Scientist: The target is a cadherin domain of human Protocadherin-16: PVPAYSVEVPEDVPAGTLLLQLQAHDPDAGANGHVTYYLGAGTAGAFLLEPSSGELRTAAALDREQCPSYTFSVSAVDGAAAGPLSTTVSVTITVRDVNDHAPTF

The starting design is an 89-residue minibinder: SYNKALMVEYMQNHYNFFKKMAKKLFKKMKGGKSRNMREFERLLKESERITKEAKRASPREAKRILERFNKLAARMAKAHAKVAKEASS

Backbone model:
Amino acid sequence: PVPAYSVEVPEDVPAGTLLLQLQAHDPDAGANGHVTYYLGAGTAGAFLLEPSSGELRTAAALDREQCPSYTFSVSAVDGAAAGPLSTTVSVTITVRDVNDHAPTF
Amino acid sequence: SYNKALMVEYMQNHYNFFKKMAKKLFKKMKGGKSRNMREFERLLKESERITKEAKRASPREAKRILERFNKLAARMAKAHAKVAKEASS
Repeated sequence: PVPAYSVEVPEDVPAGTLLLQLQAHDPDAGANGHVTYYLGAGTAGAFLLEPSSGELRTAAALDREQCPSYTFSVSAVDGAAAGPLSTTVSVTITVRDVNDHAPTF
Repeated sequence: SYNKALMVEYMQNHYNFFKKMAKKLFKKMKGGKSRNMREFERLLKESERITKEAKRASPREAKRILERFNKLAARMAKAHAKVAKEASS
């Protein structure tokens, strides 16, 4: 099975909000390898991924009416020769309505 | 709306990081610059061009520019993996 991350975020979070700290490593070989992170297809330009740290942040305020959820891949390329040279994980960001239920009578 | 300053800073840091990485990868190669290394460098040059475009862009253009930049990253990942394999051989 492919590793996956699922994160729920309110639609009104500001740009630059940290959503997820990705950590690609092989537990059996230890986590000493230096990996580089890349966004894959499907992000629609709503996110920023720091290639060295794996920090995934919003690039803009998200709008649930435009896109209620984003599913995309992240590739991690290992510079060390100890294990697989690259791996891919799936990330799903679900945009949650800010509390806007109408008052009841 | 998109924070243009944040986007530009990210793209500039991305370019600077990968420029340094490209130099390290080339030093590990035994037989000179391979096809995969040339492809990685071509993609890196394209990322620099997109970053310069972002500095001049209006806020309305920011989403499209970031989408193009992120699509490039997927291609860079493939090239990087191939170069790393060559450098490890």

Where do they meet?

Colleague: Binder helices 1 and 3 cover the target's strands around Thr36, Tyr38, Leu39, Leu48 and Val77, with further contacts on target loops around Gly45, Pro51 and Ala59. Every structure and outcome here is computed, not measured.

Scientist: Is the first trial, Tyr2Asn/Glu67Met, expected to raise or lower affinity?

Colleague: It is expected to lower it sharply, leaving no reliable pose. Binder Tyr2, in the opening loop, hydrogen-bonds to the target's Gly45 backbone and rests on its Ala59 and Ala60. Asparagine probably cannot cover that patch, though the edit at binder Glu67, on the interface rim, may contribute.

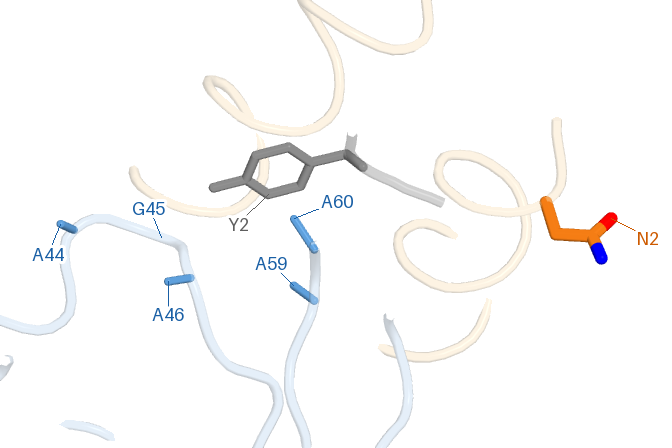
Tyr2Asn overlaid on the earlier pose, with the old side chain gray, the new one orange, and target residues including Gly45 and Ala59 blue. Each close-up shows one of several predicted models, with close polar atoms joined by dashes; only those that persist from model to model count as bonds in the text.

Scientist: Does Leu66Ile/Glu67Gln bind more tightly than the baseline in the prediction?

Colleague: No, predicted binding is far weaker, with no convincing placement. Binder Leu66, in helix 3, fits against target Gly45 and Leu48. Isoleucine branches closer to the backbone and may fit poorly there, but neither edit is isolated.

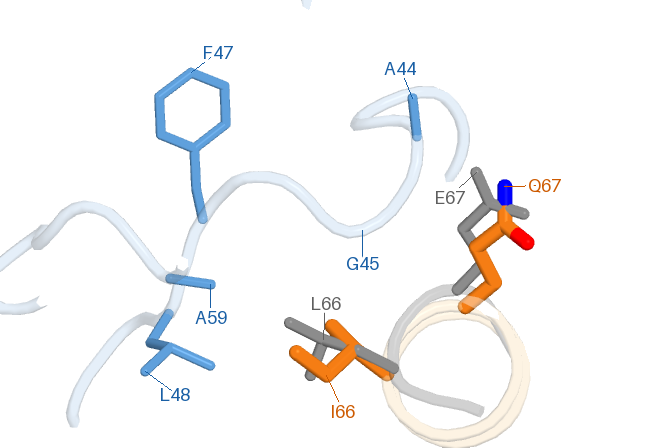
Leu66Ile/Glu67Gln beside target Ala44, Gly45 and Leu48.

Scientist: Tell me plainly whether Tyr2Arg/Phe17Leu/Glu67Arg helps or harms.

Colleague: It greatly harms predicted binding, and the pose becomes uncertain. Binder Phe17, in helix 1, covers target Thr36, Pro51 and Ser52. Removing its ring along with that of binder Tyr2 plausibly loosens two separate patches.

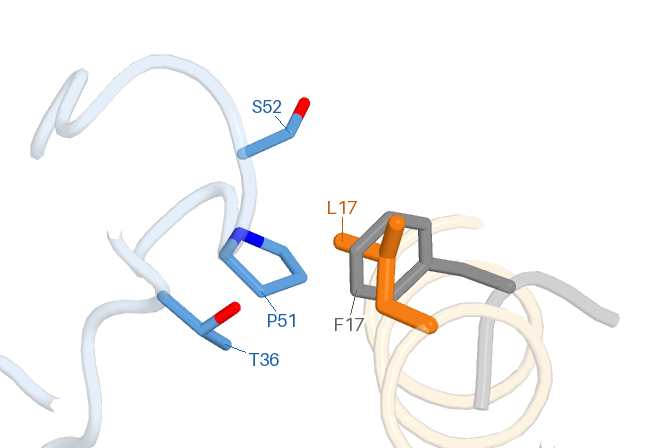
Phe17Leu beside target Thr36, Pro51 and Ser52.

Scientist: With Tyr2Met/Leu66His/Asn70Ile, would the binder hold on more firmly?

Colleague: No, far less firmly in the prediction, with no dependable complex. Binder Asn70, in helix 3, hydrogen-bonds to the target's Phe47 backbone, which an isoleucine side chain cannot do. Histidine also brings polarity toward target Leu48, and the binder's Tyr2 ring is gone. Any of these could matter.

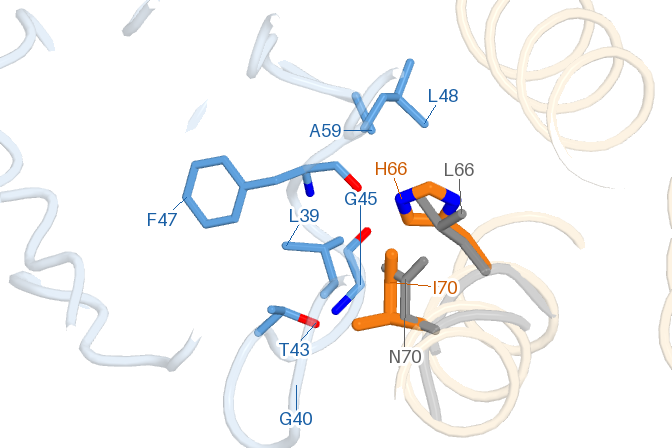
Leu66His/Asn70Ile overlaid on the earlier pose, near target Leu39, Phe47 and Leu48.

Scientist: Is Phe18Thr/Phe40Trp/His80Glu expected to enhance or reduce affinity?

Colleague: It is expected to enhance it greatly, and becomes the baseline. Binder Thr18 keeps only target Tyr38 among the old ring's partners, while binder His14 gains contact with that tyrosine, perhaps using the freed space. Binder Glu80 hydrogen-bonds to target Thr36 as well as Tyr38, and binder Leu25 reaches target Gly79. Binder Trp40, in helix 2, only grazes the tyrosine, as phenylalanine does. No single edit can take the credit.

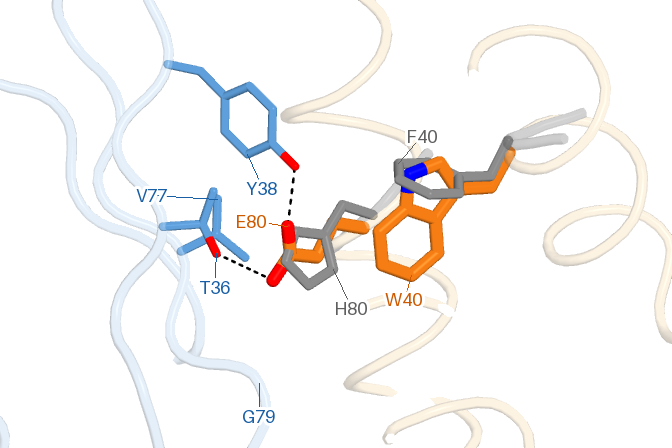
His80Glu/Phe40Trp near target Thr36, Tyr38 and Val77.

Scientist: Does Ser1Met/Asn3Thr/Lys63Tyr tighten predicted binding?

Colleague: No, it is predicted to be much weaker, without a trustworthy pose. Binder Ser1 and Asn3 only brush the target near its Ala59, and binder Lys63 has no stable partner, so the contacts don't explain this.

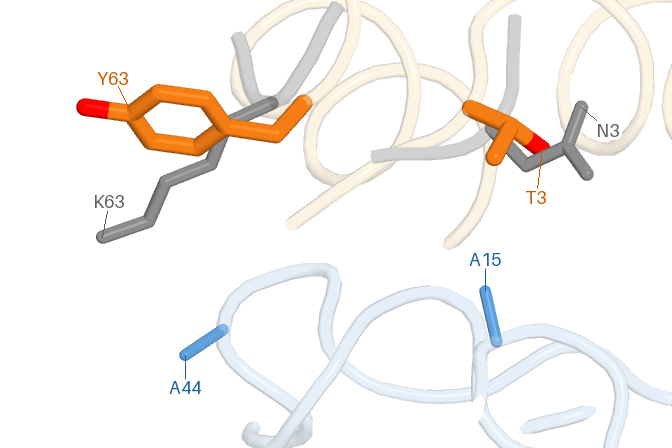
Asn3Thr/Lys63Tyr with target Ala15 and Ala44.

Scientist: Does Leu6Met/Ala87Val help or harm?

Colleague: It harms modelled binding badly. Binder Leu6, in helix 1, touches target Ala15 and Leu48, and methionine adds target Gly16 and Ala59. However, binder Asn70 and Ala74 lose their hold on target Leu39, so the longer chain may nudge the binder out of register. Binder position 87 makes no lasting contact either way.

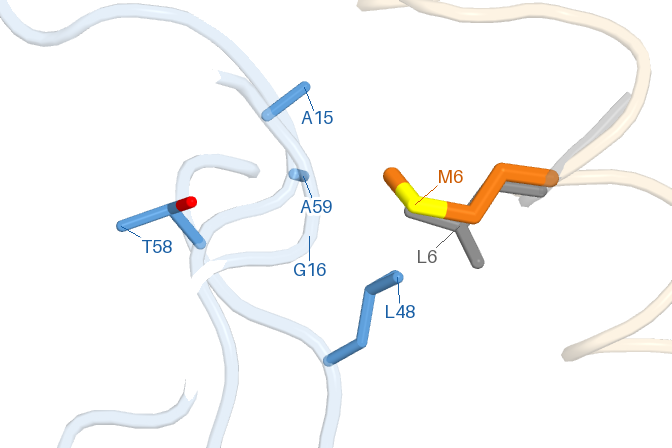
Leu6Met among target Ala15, Gly16, Leu48 and Ala59.

Scientist: Would Tyr10Phe/Phe17Leu/Asn70Glu give a firmer hold?

Colleague: No, the predicted hold is far weaker, and no clear pose emerges. Binder Tyr10 packs against target Leu48 and Leu49, and phenylalanine lacks the hydroxyl for its bond to the latter's backbone. The smaller Leu17, or Glu70's charge near the target backbone, may also cost the binder.

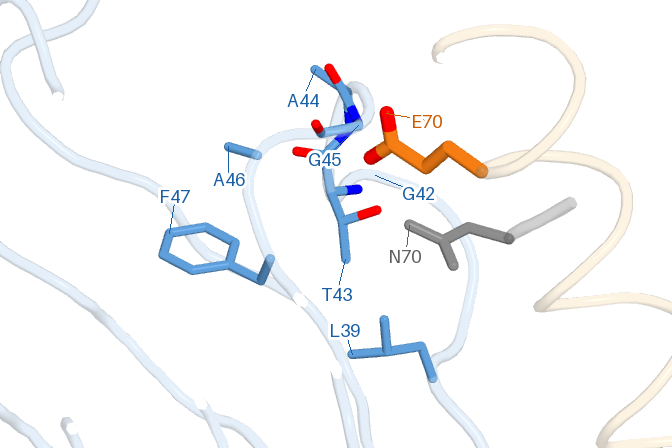
Asn70Glu overlaid on the earlier pose, near target Leu39, Thr43 and Phe47.

Scientist: Should we expect Tyr2Phe/Phe17Ser to raise or lower affinity?

Colleague: Expect a large drop. Binder Phe2 still meets target Ala59 and Ala60 but loses the bond to target Gly45, while binder Ser17 keeps only target Pro51. New contacts form elsewhere, including binder Asn13 with target Glu50, but binder Tyr10 and Ala74 lose their bonds to the target backbone. The missing hydroxyl and ring are both plausible causes.

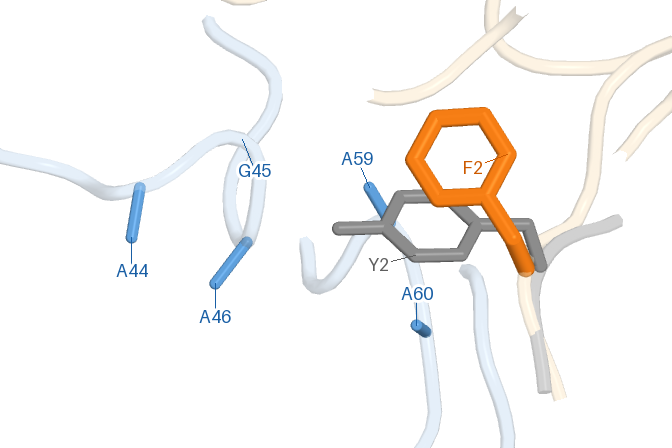
Tyr2Phe beside target Gly45, Ala59 and Ala60.

Scientist: Is Leu6Glu/Leu25Ser predicted to bind more tightly than the baseline?

Colleague: No, its computed binding is far weaker and its placement uncertain. Binder Glu6 would put a charge against the target's nonpolar Ala15 and Leu48, probably a poor match. Binder Ser25 may be too short to reach target Gly79.

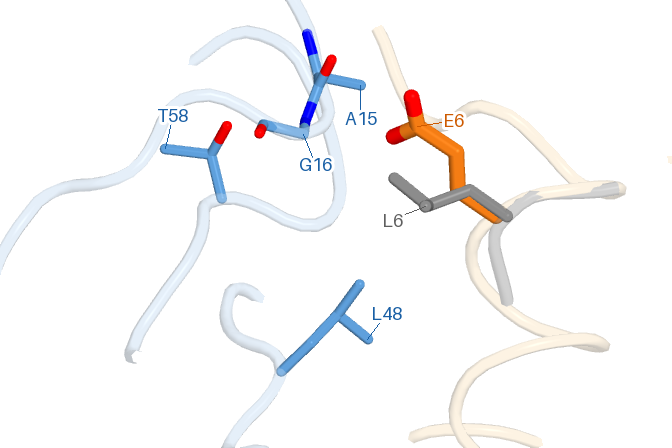
Leu6Glu overlaid on the earlier pose, near target Ala15 and Leu48.

Scientist: Plainly, does Asn3Tyr/Ser47Ala/Glu80Lys help or harm?

Colleague: It severely harms predicted binding, leaving no credible pose. Binder Glu80 can accept hydrogen bonds from target Thr36 and Tyr38, whereas the longer, positive lysine cannot. Binder Tyr3 might also crowd the rim. Binder Ser47 has no consistent contact to lose.

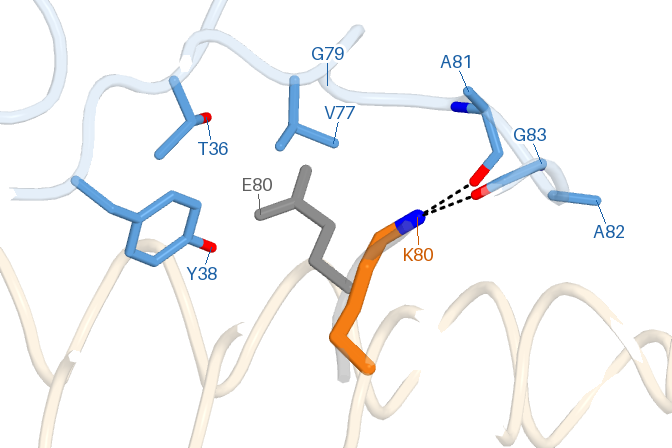
Glu80Lys near target Thr36, Tyr38 and Val77.

Scientist: With Glu67Gln/Glu80His, would the binder grip more firmly?

Colleague: Yes, the predicted grip is firmer, and this becomes the baseline. Binder Gln67 keeps glutamate's contact with target Ala44. The restored His80 lies against target Thr36, Tyr38 and Val77, bonding only to the tyrosine. Binder Asn70 gains a bond to target Thr43 and binder Ala81 meets target Val77, though binder Leu25 loses its contact. This suggests the earlier gain doesn't depend on Glu80, and points toward Ile66 in the Leu66Ile/Glu67Gln loss.

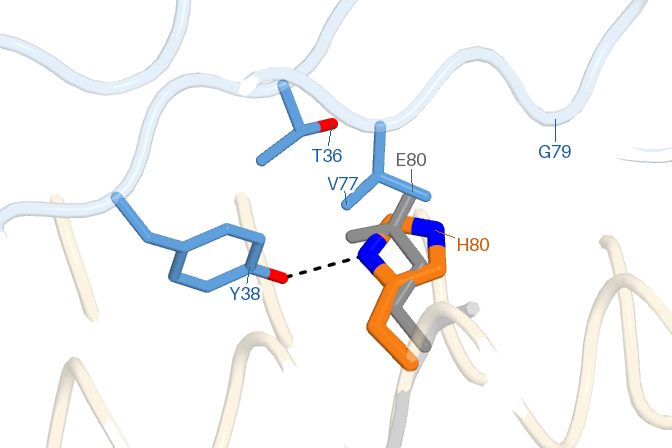
Glu80His beside target Thr36, Tyr38 and Val77.

Scientist: Is Ala74Leu/Ala81Leu expected to enhance or reduce affinity?

Colleague: It is expected to do neither, so the baseline stays. Binder Leu81 extends beyond target Val77 to target Leu85 and Ser86. Binder Leu74 still touches target Gly40 and Ala41 but loses the backbone bond to target Leu39, and binder Asn3 and Asn70 lose bonds too. Gains and losses may cancel.

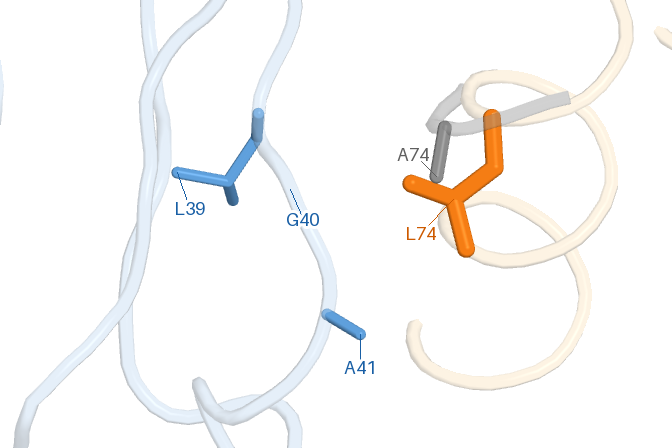
Ala74Leu beside target Leu39, Gly40 and Ala41.

Scientist: Does Ala74Tyr/Ala77Phe/Ser88Val tighten modelled binding?

Colleague: No, modelled binding is essentially unchanged, and the edits aren't kept. Binder Phe77 spreads from target Tyr38 onto its Ser75, Val77 and Ser86, and binder Val88 reaches target Leu85. Yet the bonds to target Leu39 and Thr43 disappear again, perhaps offsetting the extra packing.

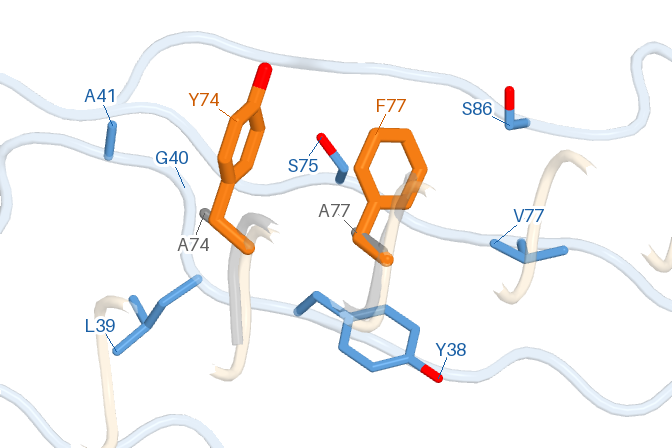
Ala77Phe/Ala74Tyr near target Tyr38, Gly40, Ser75 and Val77.

Scientist: Does Leu66Phe/Lys85Leu help or harm?

Colleague: It harms predicted binding greatly. Binder Phe66 still touches target Gly45 and Leu48, but binder Tyr2 loses its bond to the former and binder Leu6 its contact with the latter. The ring may displace these neighbours. Binder position 85 lacks a steady partner before and after.

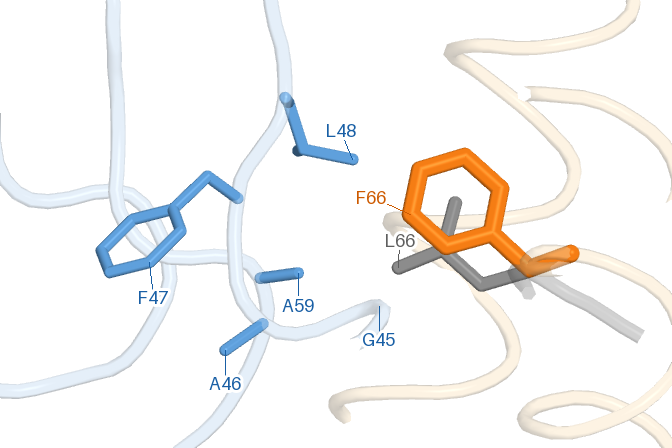
Leu66Phe beside target Gly45, Leu48 and Ala59.

Scientist: Would Trp40Val/Asn70Leu/Ala77Ile hold the target more firmly?

Colleague: No, far less firmly as modelled, and the binder shifts. Its Leu70 cannot make asparagine's bond to target Thr43, and its Ile77 loses alanine's contact with target Tyr38. Its Val40 makes no stable contact either. Since binder position 77 tolerates phenylalanine, size alone there seems an unlikely cause.

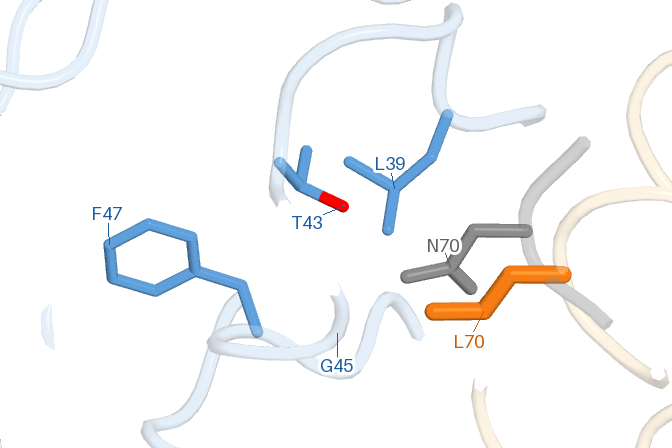
Asn70Leu near target Leu39, Thr43 and Phe47.

Scientist: Is Ala74Trp/Met76Trp/His80Glu expected to raise or lower affinity?

Colleague: It is expected to lower it steeply, with no reliable complex. Binder Ala74 sits against target Gly40 and Ala41, and binder Met76 against target Tyr38. An earlier baseline accommodates Glu80, so crowding by the tryptophans seems likelier, although binder position 74 tolerates leucine and tyrosine.

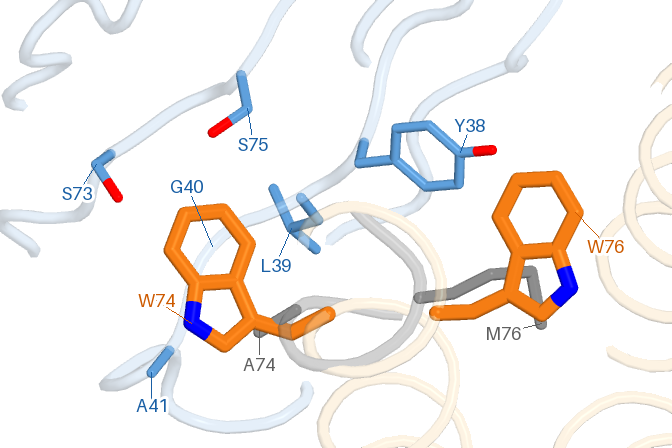
Ala74Trp/Met76Trp overlaid on the earlier pose, near target Tyr38, Leu39 and Gly40.

Scientist: Which design comes out best?

Colleague: The one carrying Phe18Thr/Phe40Trp/Glu67Gln, with a confidently modelled interface and far better predicted binding than the start: SYNKALMVEYMQNHYNFTKKMAKKLFKKMKGGKSRNMREWERLLKESERITKEAKRASPREAKRILQRFNKLAARMAKAHAKVAKEASS

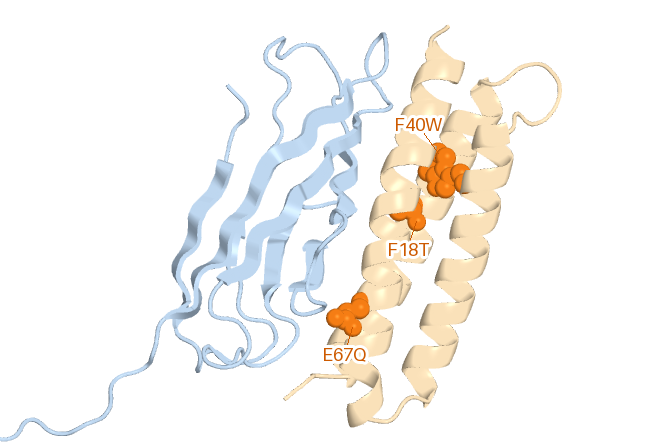
The final complex, with the target pale blue, the binder pale orange and side chains that differ from the start as orange spheres.

Scientist: So what does this target want from a binder?

Colleague: The predictions favor tyrosines at binder positions 2 and 10, which both pack and bond to the target backbone, leucines at 6 and 66 against target Leu48, and a ring at 17 over target Pro51. They favor surrounding target Tyr38 with binder His14, a small Thr18, Met76, Ala77 and a hydrogen-bonding histidine or glutamate at 80. The binder's polar, neutral Asn70 suits target Thr43, and its Ala74 allows a backbone bond to target Leu39.

Because the edits come in groups, these preferences are inferences. The predictions disfavor variants that replace binder Tyr2, Phe17 or Asn70, reshape or charge those leucines, or put lysine at 80. Extra bulk from binder position 74 to 81 brings no predicted gain, even when it adds contacts.